The target is a MarR family transcriptional regulator.

Target sequence: MKELKIKRVYEAPALDDGVRILVDRLWPRGIKKEDAHIDFWDKEIAPSTELREWFGHKPELFEEFSKKYMQELKNHEDRLKEIKEMLKTKNVTLVYGAKDTKDNQAVVLKKVIDKI

Starting nanobody binder, numbered sequentially: EVQLVESGGGVVQPGGSLRLSCAASGFALSDSSNYWYRQAAGIERELIAAITVGGGIYYVDSVKGRFTISRDNSENTMYLQMNSLRAEDTGLYYCARLQLVLSGSGNTLKWYESWGQGTLVTVSS

A model of the two together, with the target as the first chain:
Amino acid sequence: MKELKIKRVYEAPALDDGVRILVDRLWPRGIKKEDAHIDFWDKEIAPSTELREWFGHKPELFEEFSKKYMQELKNHEDRLKEIKEMLKTKNVTLVYGAKDTKDNQAVVLKKVIDKI
Amino acid sequence: EVQLVESGGGVVQPGGSLRLSCAASGFALSDSSNYWYRQAAGIERELIAAITVGGGIYYVDSVKGRFTISRDNSENTMYLQMNSLRAEDTGLYYCARLQLVLSGSGNTLKWYESWGQGTLVTVSS
Repeated sequence: MKELKIKRVYEAPALDDGVRILVDRLWPRGIKKEDAHIDFWDKEIAPSTELREWFGHKPELFEEFSKKYMQELKNHEDRLKEIKEMLKTKNVTLVYGAKDTKDNQAVVLKKVIDKI
Repeated sequence: EVQLVESGGGVVQPGGSLRLSCAASGFALSDSSNYWYRQAAGIERELIAAITVGGGIYYVDSVKGRFTISRDNSENTMYLQMNSLRAEDTGLYYCARLQLVLSGSGNTLKWYESWGQGTLVTVSS
């Protein structure tokens, strides 16, 4: 398996990022499409609007957020498997906008894909 | 039918320049991420430059400042301008594309990869 990475959209992209997939429902503020270097914007795999607003980036809610988001991801099993299949030959980087580099949706999504 | 056709390779002296072209058919380059790879004899194919579907551009350190990737969407052609060429730039140069799409009712992610046949660049005195 090649590497599955997570990277904030405001960090410099690198060639070894491989396929860069944006996993935010809304386009990140303050960055143009051409500067984000995104290969695919997967709005549907991101947390629902309701879940994102409930979470509010509050670290104390992250454990419960993770459980709720994992439930939402059950609706996207085929897509998660296709990303896993891509990792057989390509690095993949899940790109996100959130300021908190530890308690965000990309961290949860990586854990789910790793266990497939 | 998807095709990528490279051209513009040849023999140049050290310090010279070449412009490679990658003409695409069967898909729009603007809908995909596009890459230049090179392969020297006895070495694995290496990615050297990319232009992503959103227009972002990046290079490997060994060519940064010397090579320029660009794309003309109206001609459906990608270019690699190679300046200040060195002997170590000798190799077979390939263009490639990667396109990710949702299929069916949007539940399945598909990805398509295509390669050209390559164009030879020789840098020698």

All structures and binding effects here are computed, and experiments would be needed to confirm them.

Do lysine in place of the binder's Tyr59 and isoleucine in place of its Asn107 hurt or help predicted binding?

Result: Neither. Ile107 gains a backbone hydrogen bond to target Arg79, while position 59 loses a faint contact with target Leu15. The starting design remains the reference, the best design so far.

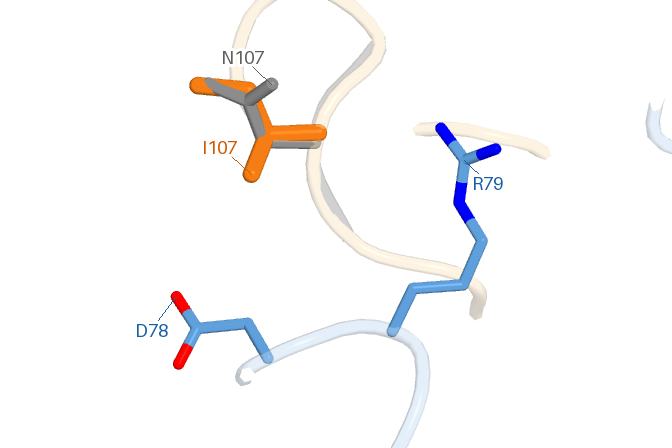
Isoleucine (orange) in place of Asn107 (gray), near target Asp78 and Arg79 (blue). These views use one predicted model apiece and draw its polar contacts as dashes; some don't hold up in repeat predictions, and the text doesn't count them.

Where does predicted binding stand with arginine in place of Tyr58 and glutamate in place of Gln99?

Result: Ahead of the reference, so both swaps carry forward. Arg58 still lies against target Pro13 and Leu15, and trades packing on target His37 for a hydrogen bond to the target's Ala14 backbone. Binder Trp111 gains a hydrogen bond to target Glu82. Position 99 makes no lasting contact, so arginine is the likelier contributor, though it is not tested alone.

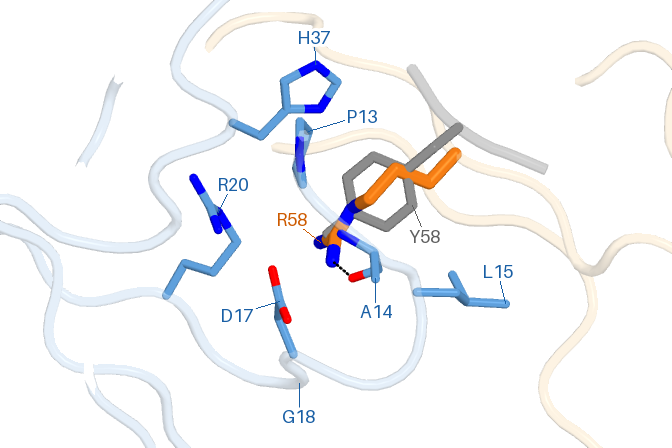
Arginine in place of Tyr58, near target Pro13, Ala14 and Leu15.

Do glutamine in place of Ile57 and arginine in place of Leu98 compromise predicted recognition?

Result: Yes, severely. Leu98 rests against target Val19 and Lys90, where a positive charge may be unwelcome. The variant cannot be placed reliably on the target, so the cause is uncertain.

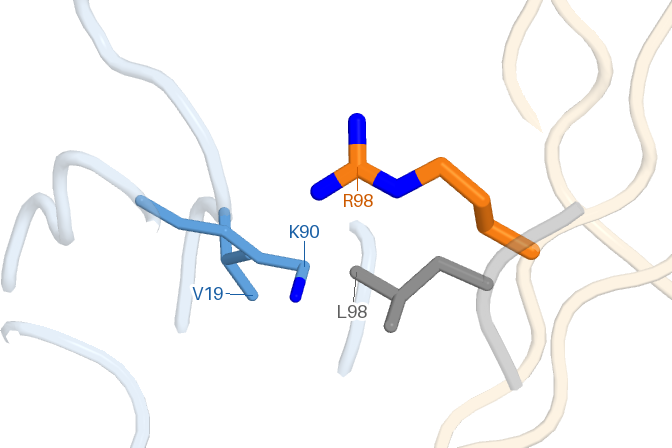
Arginine in place of Leu98, with target Val19 and Lys90.

How does modelled binding shift, if at all, with phenylalanine in place of Leu100 and tyrosine in place of Trp111?

Result: It doesn't shift appreciably. Phe100 covers target Val19, Phe40 and Met86 as leucine does, and Tyr111 still meets target Glu82 and Met86. Similar chemistry seems to serve similarly, and neither swap is kept.

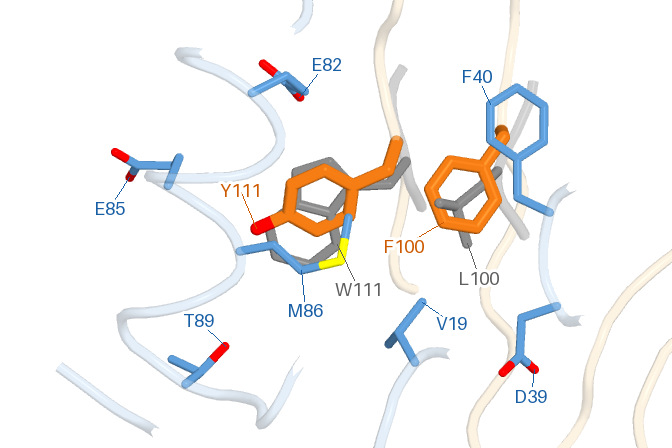
Phenylalanine in place of Leu100 and tyrosine in place of Trp111, near target Phe40, Glu82 and Met86.

Does the variant with histidine in place of both Gly106 and Leu109 lose predicted affinity?

Result: Yes, it does. Position 106 loses its backbone hydrogen bond to target Arg79. His109 bonds to that arginine but gives up leucine's packing on target Phe40 and Glu82. Either loss could matter.

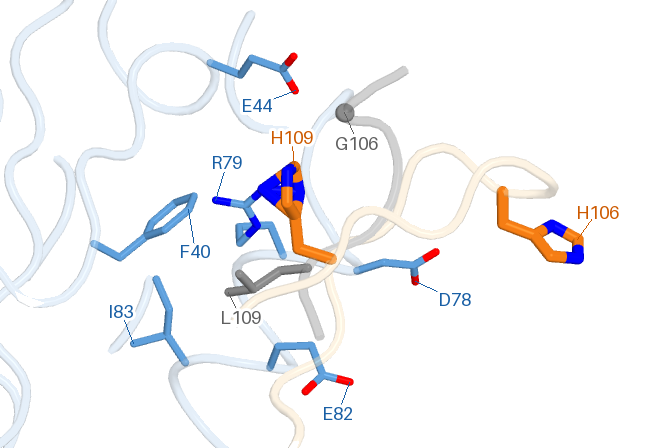
Histidines in place of Gly106 and Leu109, near target Phe40, Arg79 and Glu82.

Do tyrosine in place of Gly56 and phenylalanine in place of Arg58 hurt or help predicted binding?

Result: They hurt greatly, and no dependable bound arrangement emerges. Phenylalanine cannot supply arginine's side-chain hydrogen bond, and tyrosine may crowd target Glu34 and His37, but both explanations are inferences.

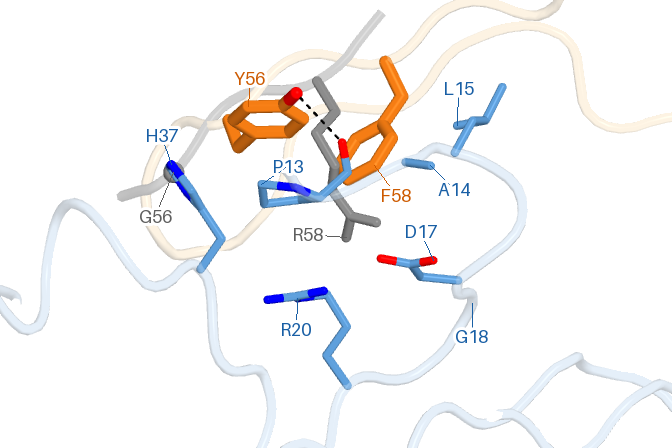
Tyrosine in place of Gly56 and phenylalanine in place of Arg58, with target Ala14, Leu15 and His37.

Where does computed binding stand with aspartate in place of Gly54 and tyrosine in place of Gly55?

Result: About level with the reference, which stays. Asp54 settles against target Lys33, while Tyr55, like glycine, only grazes target Glu34. The added bulk apparently finds little to hold.

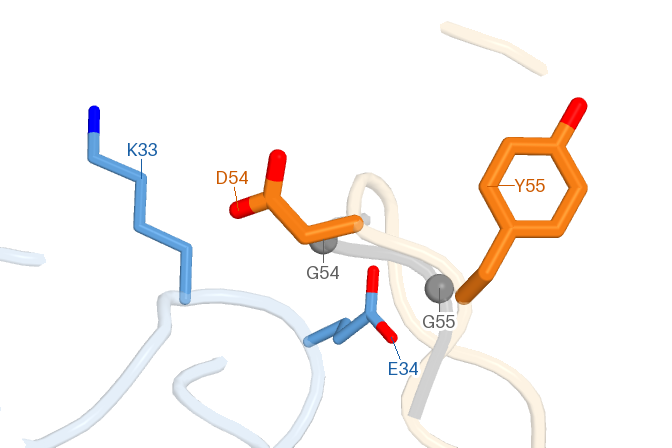
Aspartate in place of Gly54 and tyrosine in place of Gly55, near target Lys33 and Glu34.

Do tyrosine in place of Ser33 and serine in place of Thr52 compromise predicted recognition?

Result: No, it is essentially unaffected, and the reference stays. Binder positions 33 and 35 lose hydrogen bonds to target Asp39. Tyr33 leans on that aspartate instead, and Ser52 bonds to the target's His37 backbone, perhaps compensating.

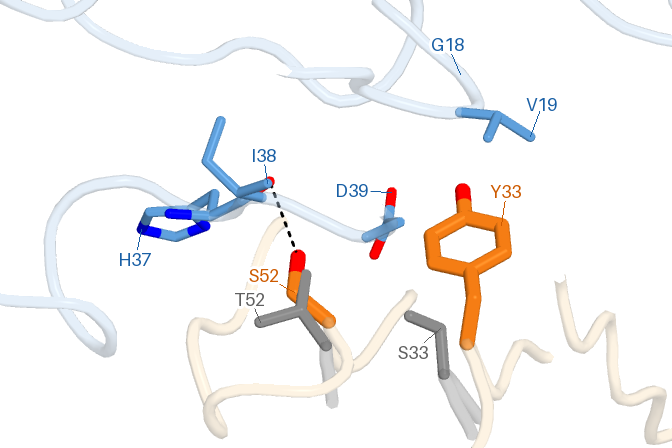
Tyrosine in place of Ser33 and serine in place of Thr52, near target His37 and Asp39.

How does modelled binding shift, if at all, with phenylalanine in place of Leu100 and threonine in place of Lys110?

Result: It shifts upward, and this variant becomes the reference. Phe100 keeps leucine's hydrophobic partners and also reaches target Asp39, while position 110 stays out of steady contact. Hydrogen bonds involving backbone form between binder Asn107 and target Arg79, and between binder Trp111 and target Glu82. Phe100 brings no gain alongside Tyr111, so it cannot take sole credit.

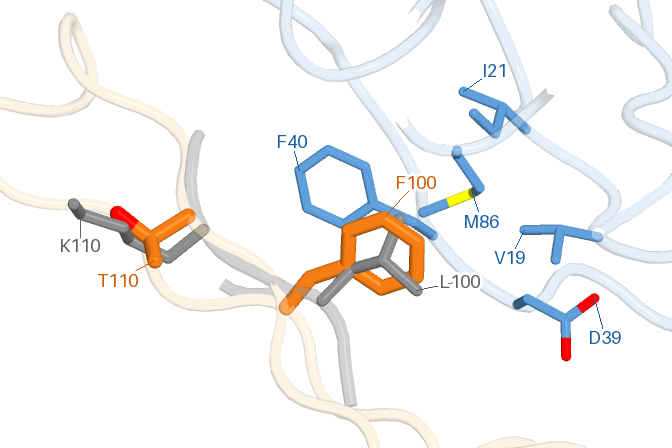
Phenylalanine in place of Leu100 and threonine in place of Lys110, with target Val19, Asp39, Phe40 and Met86.

Does the variant with arginine in place of Gly54 and tyrosine in place of Glu113 lose predicted affinity?

Result: Yes, a great deal. Tyrosine cannot form Glu113's salt bridge to target Lys90, and Arg54 might repel target Lys33. Without a trustworthy model of this complex, neither cause is established.

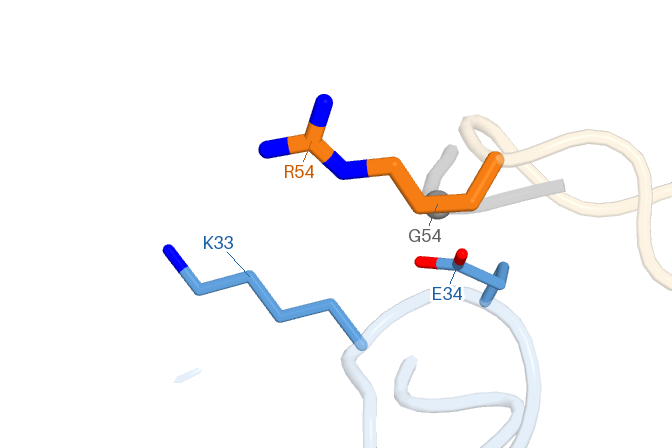
Arginine in place of Gly54, with target Lys33 and Glu34.

Do histidine in place of Val53 and arginine in place of Phe100 hurt or help predicted binding?

Result: They hurt greatly. His53 bonds to the target's Ile38 backbone, and Arg100 forms salt bridges with target Asp42 and Glu82. However, Arg100 abandons target Val19 and Met86 and approaches the target's positive Arg79. New charge pairs apparently cannot replace hydrophobic packing here.

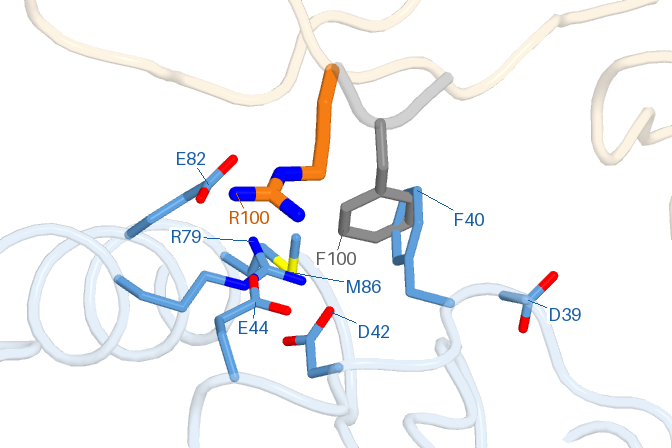
Arginine in place of Phe100, near target Phe40, Asp42, Arg79 and Glu82.

Where does computed binding stand with isoleucine in place of Thr52 and asparagine in place of Gly54?

Result: About level with the reference, which stays. Ile52 keeps target His37 and exchanges target Ile38 for Asp39, while Asn54 meets target Lys33. Polar contacts lost at binder Arg58 and Gly106 may offset any benefit.

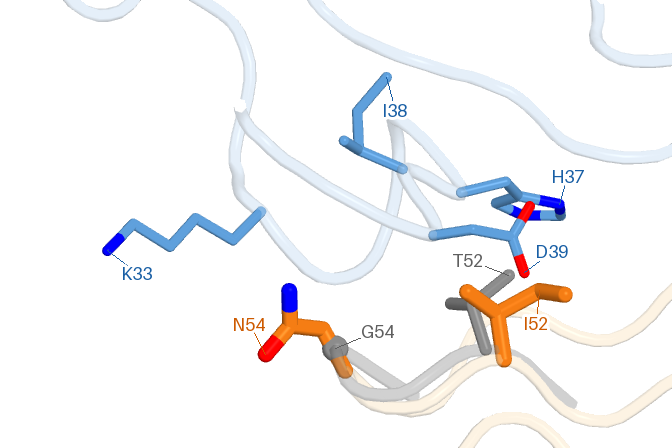
Isoleucine in place of Thr52 and asparagine in place of Gly54, near target Lys33, His37 and Asp39.

Do leucine in place of Ile57 and tyrosine in place of Arg58 compromise predicted recognition?

Result: Yes, it is compromised. In the current reference, Arg58 bonds to the backbone of target Ala14 and Gly18 and forms a salt bridge with target Asp39. Tyrosine retains much of the packing but none of these links. Leu57 preserves the backbone bond to target His37, which suggests position 58 is responsible.

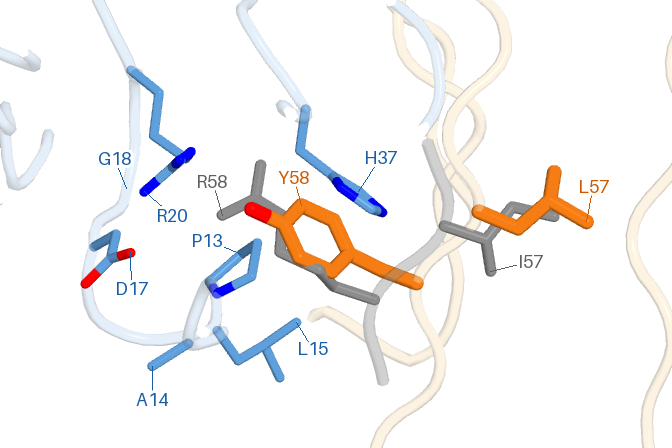
Leucine in place of Ile57 and tyrosine in place of Arg58, near target Ala14, Gly18 and His37.

How does modelled binding shift, if at all, with asparagine in place of Thr52 and isoleucine in place of Leu98?

Result: It hardly shifts, and neither swap is kept. Asn52 bonds to the target's His37 backbone, position 98 moves from target Val19 to Lys90, and binder Tyr35 loses its bond to target Asp39. The exchanges seem to balance.

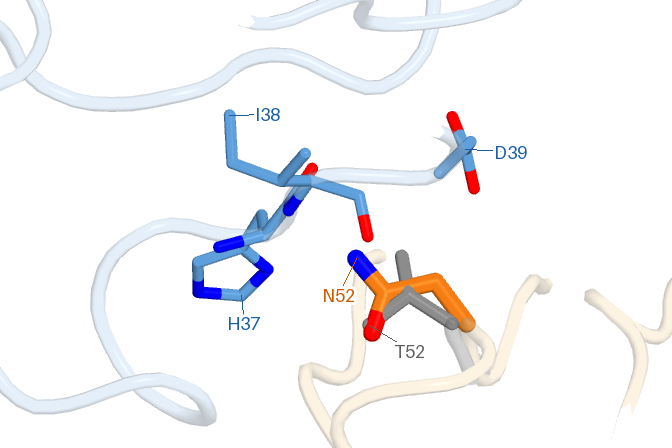
Asparagine in place of Thr52, near target His37, Ile38 and Asp39.

Does the variant with phenylalanine in place of Tyr59 and arginine in place of Glu113 lose predicted affinity?

Result: Yes, a great deal. Arg113 bonds to target Thr89, but the salt bridge with target Lys90 gives way to neighbouring positive charges. Either ring at position 59 merely brushes target Leu15, so charge reversal is the probable cause.

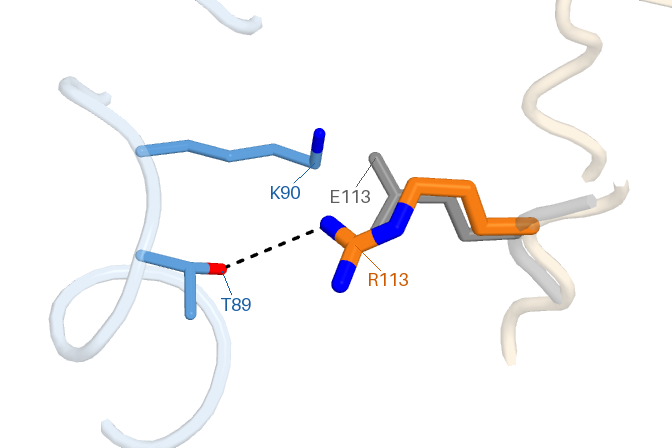
Arginine in place of Glu113, near target Thr89 and Lys90.

Do arginine in place of Tyr35 and leucine in place of Gly54 hurt or help predicted binding?

Result: They hurt. Arg35 turns a hydrogen bond with target Asp39 into a salt bridge, and Leu54 rests on target Lys33. These contacts do not explain the decline.

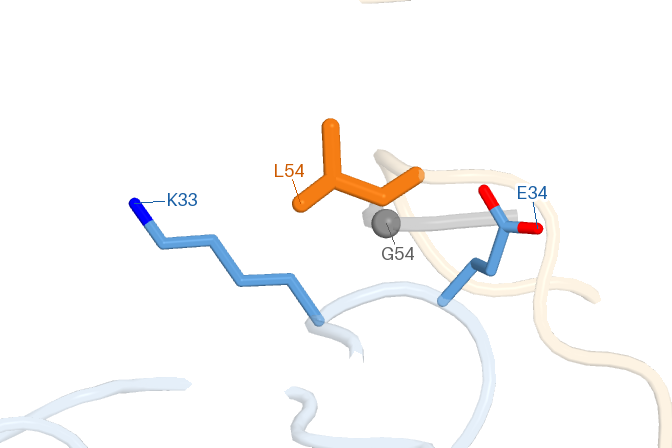
Leucine in place of Gly54, near target Lys33 and Glu34.

Where does computed binding stand with lysine in place of Ile57 and glycine in place of Ser105?

Result: Ahead of the reference, and both swaps are kept. Position 57 loses its backbone bond to target His37, position 105 has no stable contact either way, and binder Arg58 gains packing against target Arg20. The contacts leave the gain largely unexplained.

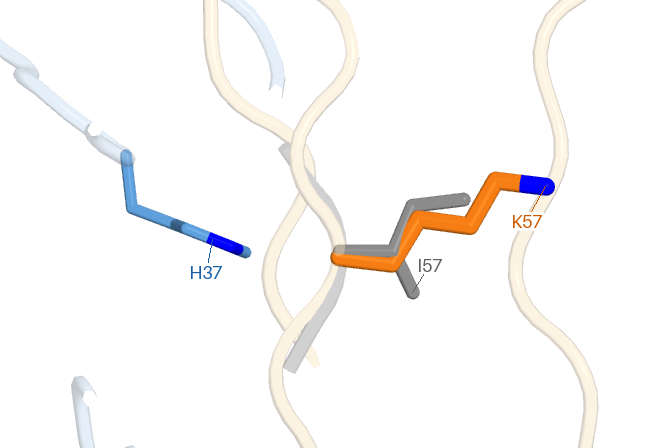
Lysine in place of Ile57, near target His37.

This variant is the best overall, with predicted binding far better than the starting design's. It carries Lys57, Arg58, Glu99, Phe100, Gly105 and Thr110.

Final sequence: EVQLVESGGGVVQPGGSLRLSCAASGFALSDSSNYWYRQAAGIERELIAAITVGGGKRYVDSVKGRFTISRDNSENTMYLQMNSLRAEDTGLYYCARLEFVLSGGGNTLTWYESWGQGTLVTVSS

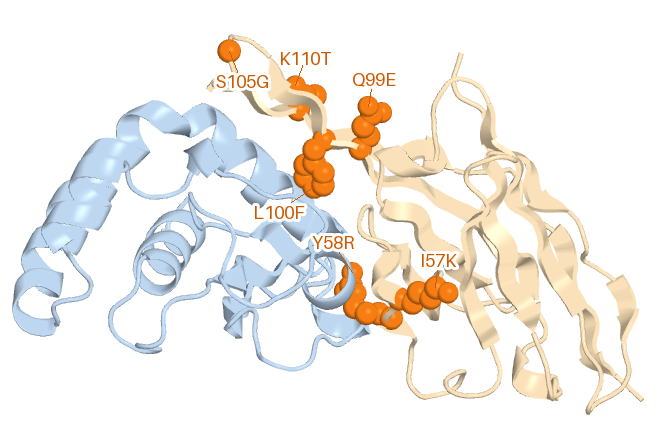
The final complex, with the target pale blue, the binder pale orange and the changed side chains as orange spheres.

The predictions favor a binder that covers target Val19, Phe40 and Met86 with hydrophobic side chains: phenylalanine or leucine at position 100, supported by Leu98, Leu102, Leu109 and an aromatic residue at 111. Around that patch, they favor arginine at 58 to reach the target's backbone and Asp39, and glutamate at 113 opposite target Lys90. The best design also has hydrogen bonds from Ser33 and Tyr35 to target Asp39, and from the Gly106 and Asn107 backbone to target Arg79. Binder position 52 tolerates several small or medium side chains.

The predictions disfavor arginine at binder positions 35, 54, 98, 100 or 113, aromatic rings in place of Arg58, and histidines at 106 and 109. Each warning comes from paired swaps, so individual blame remains an inference. An added salt bridge is no assurance of better predicted binding, especially when it costs hydrophobic cover.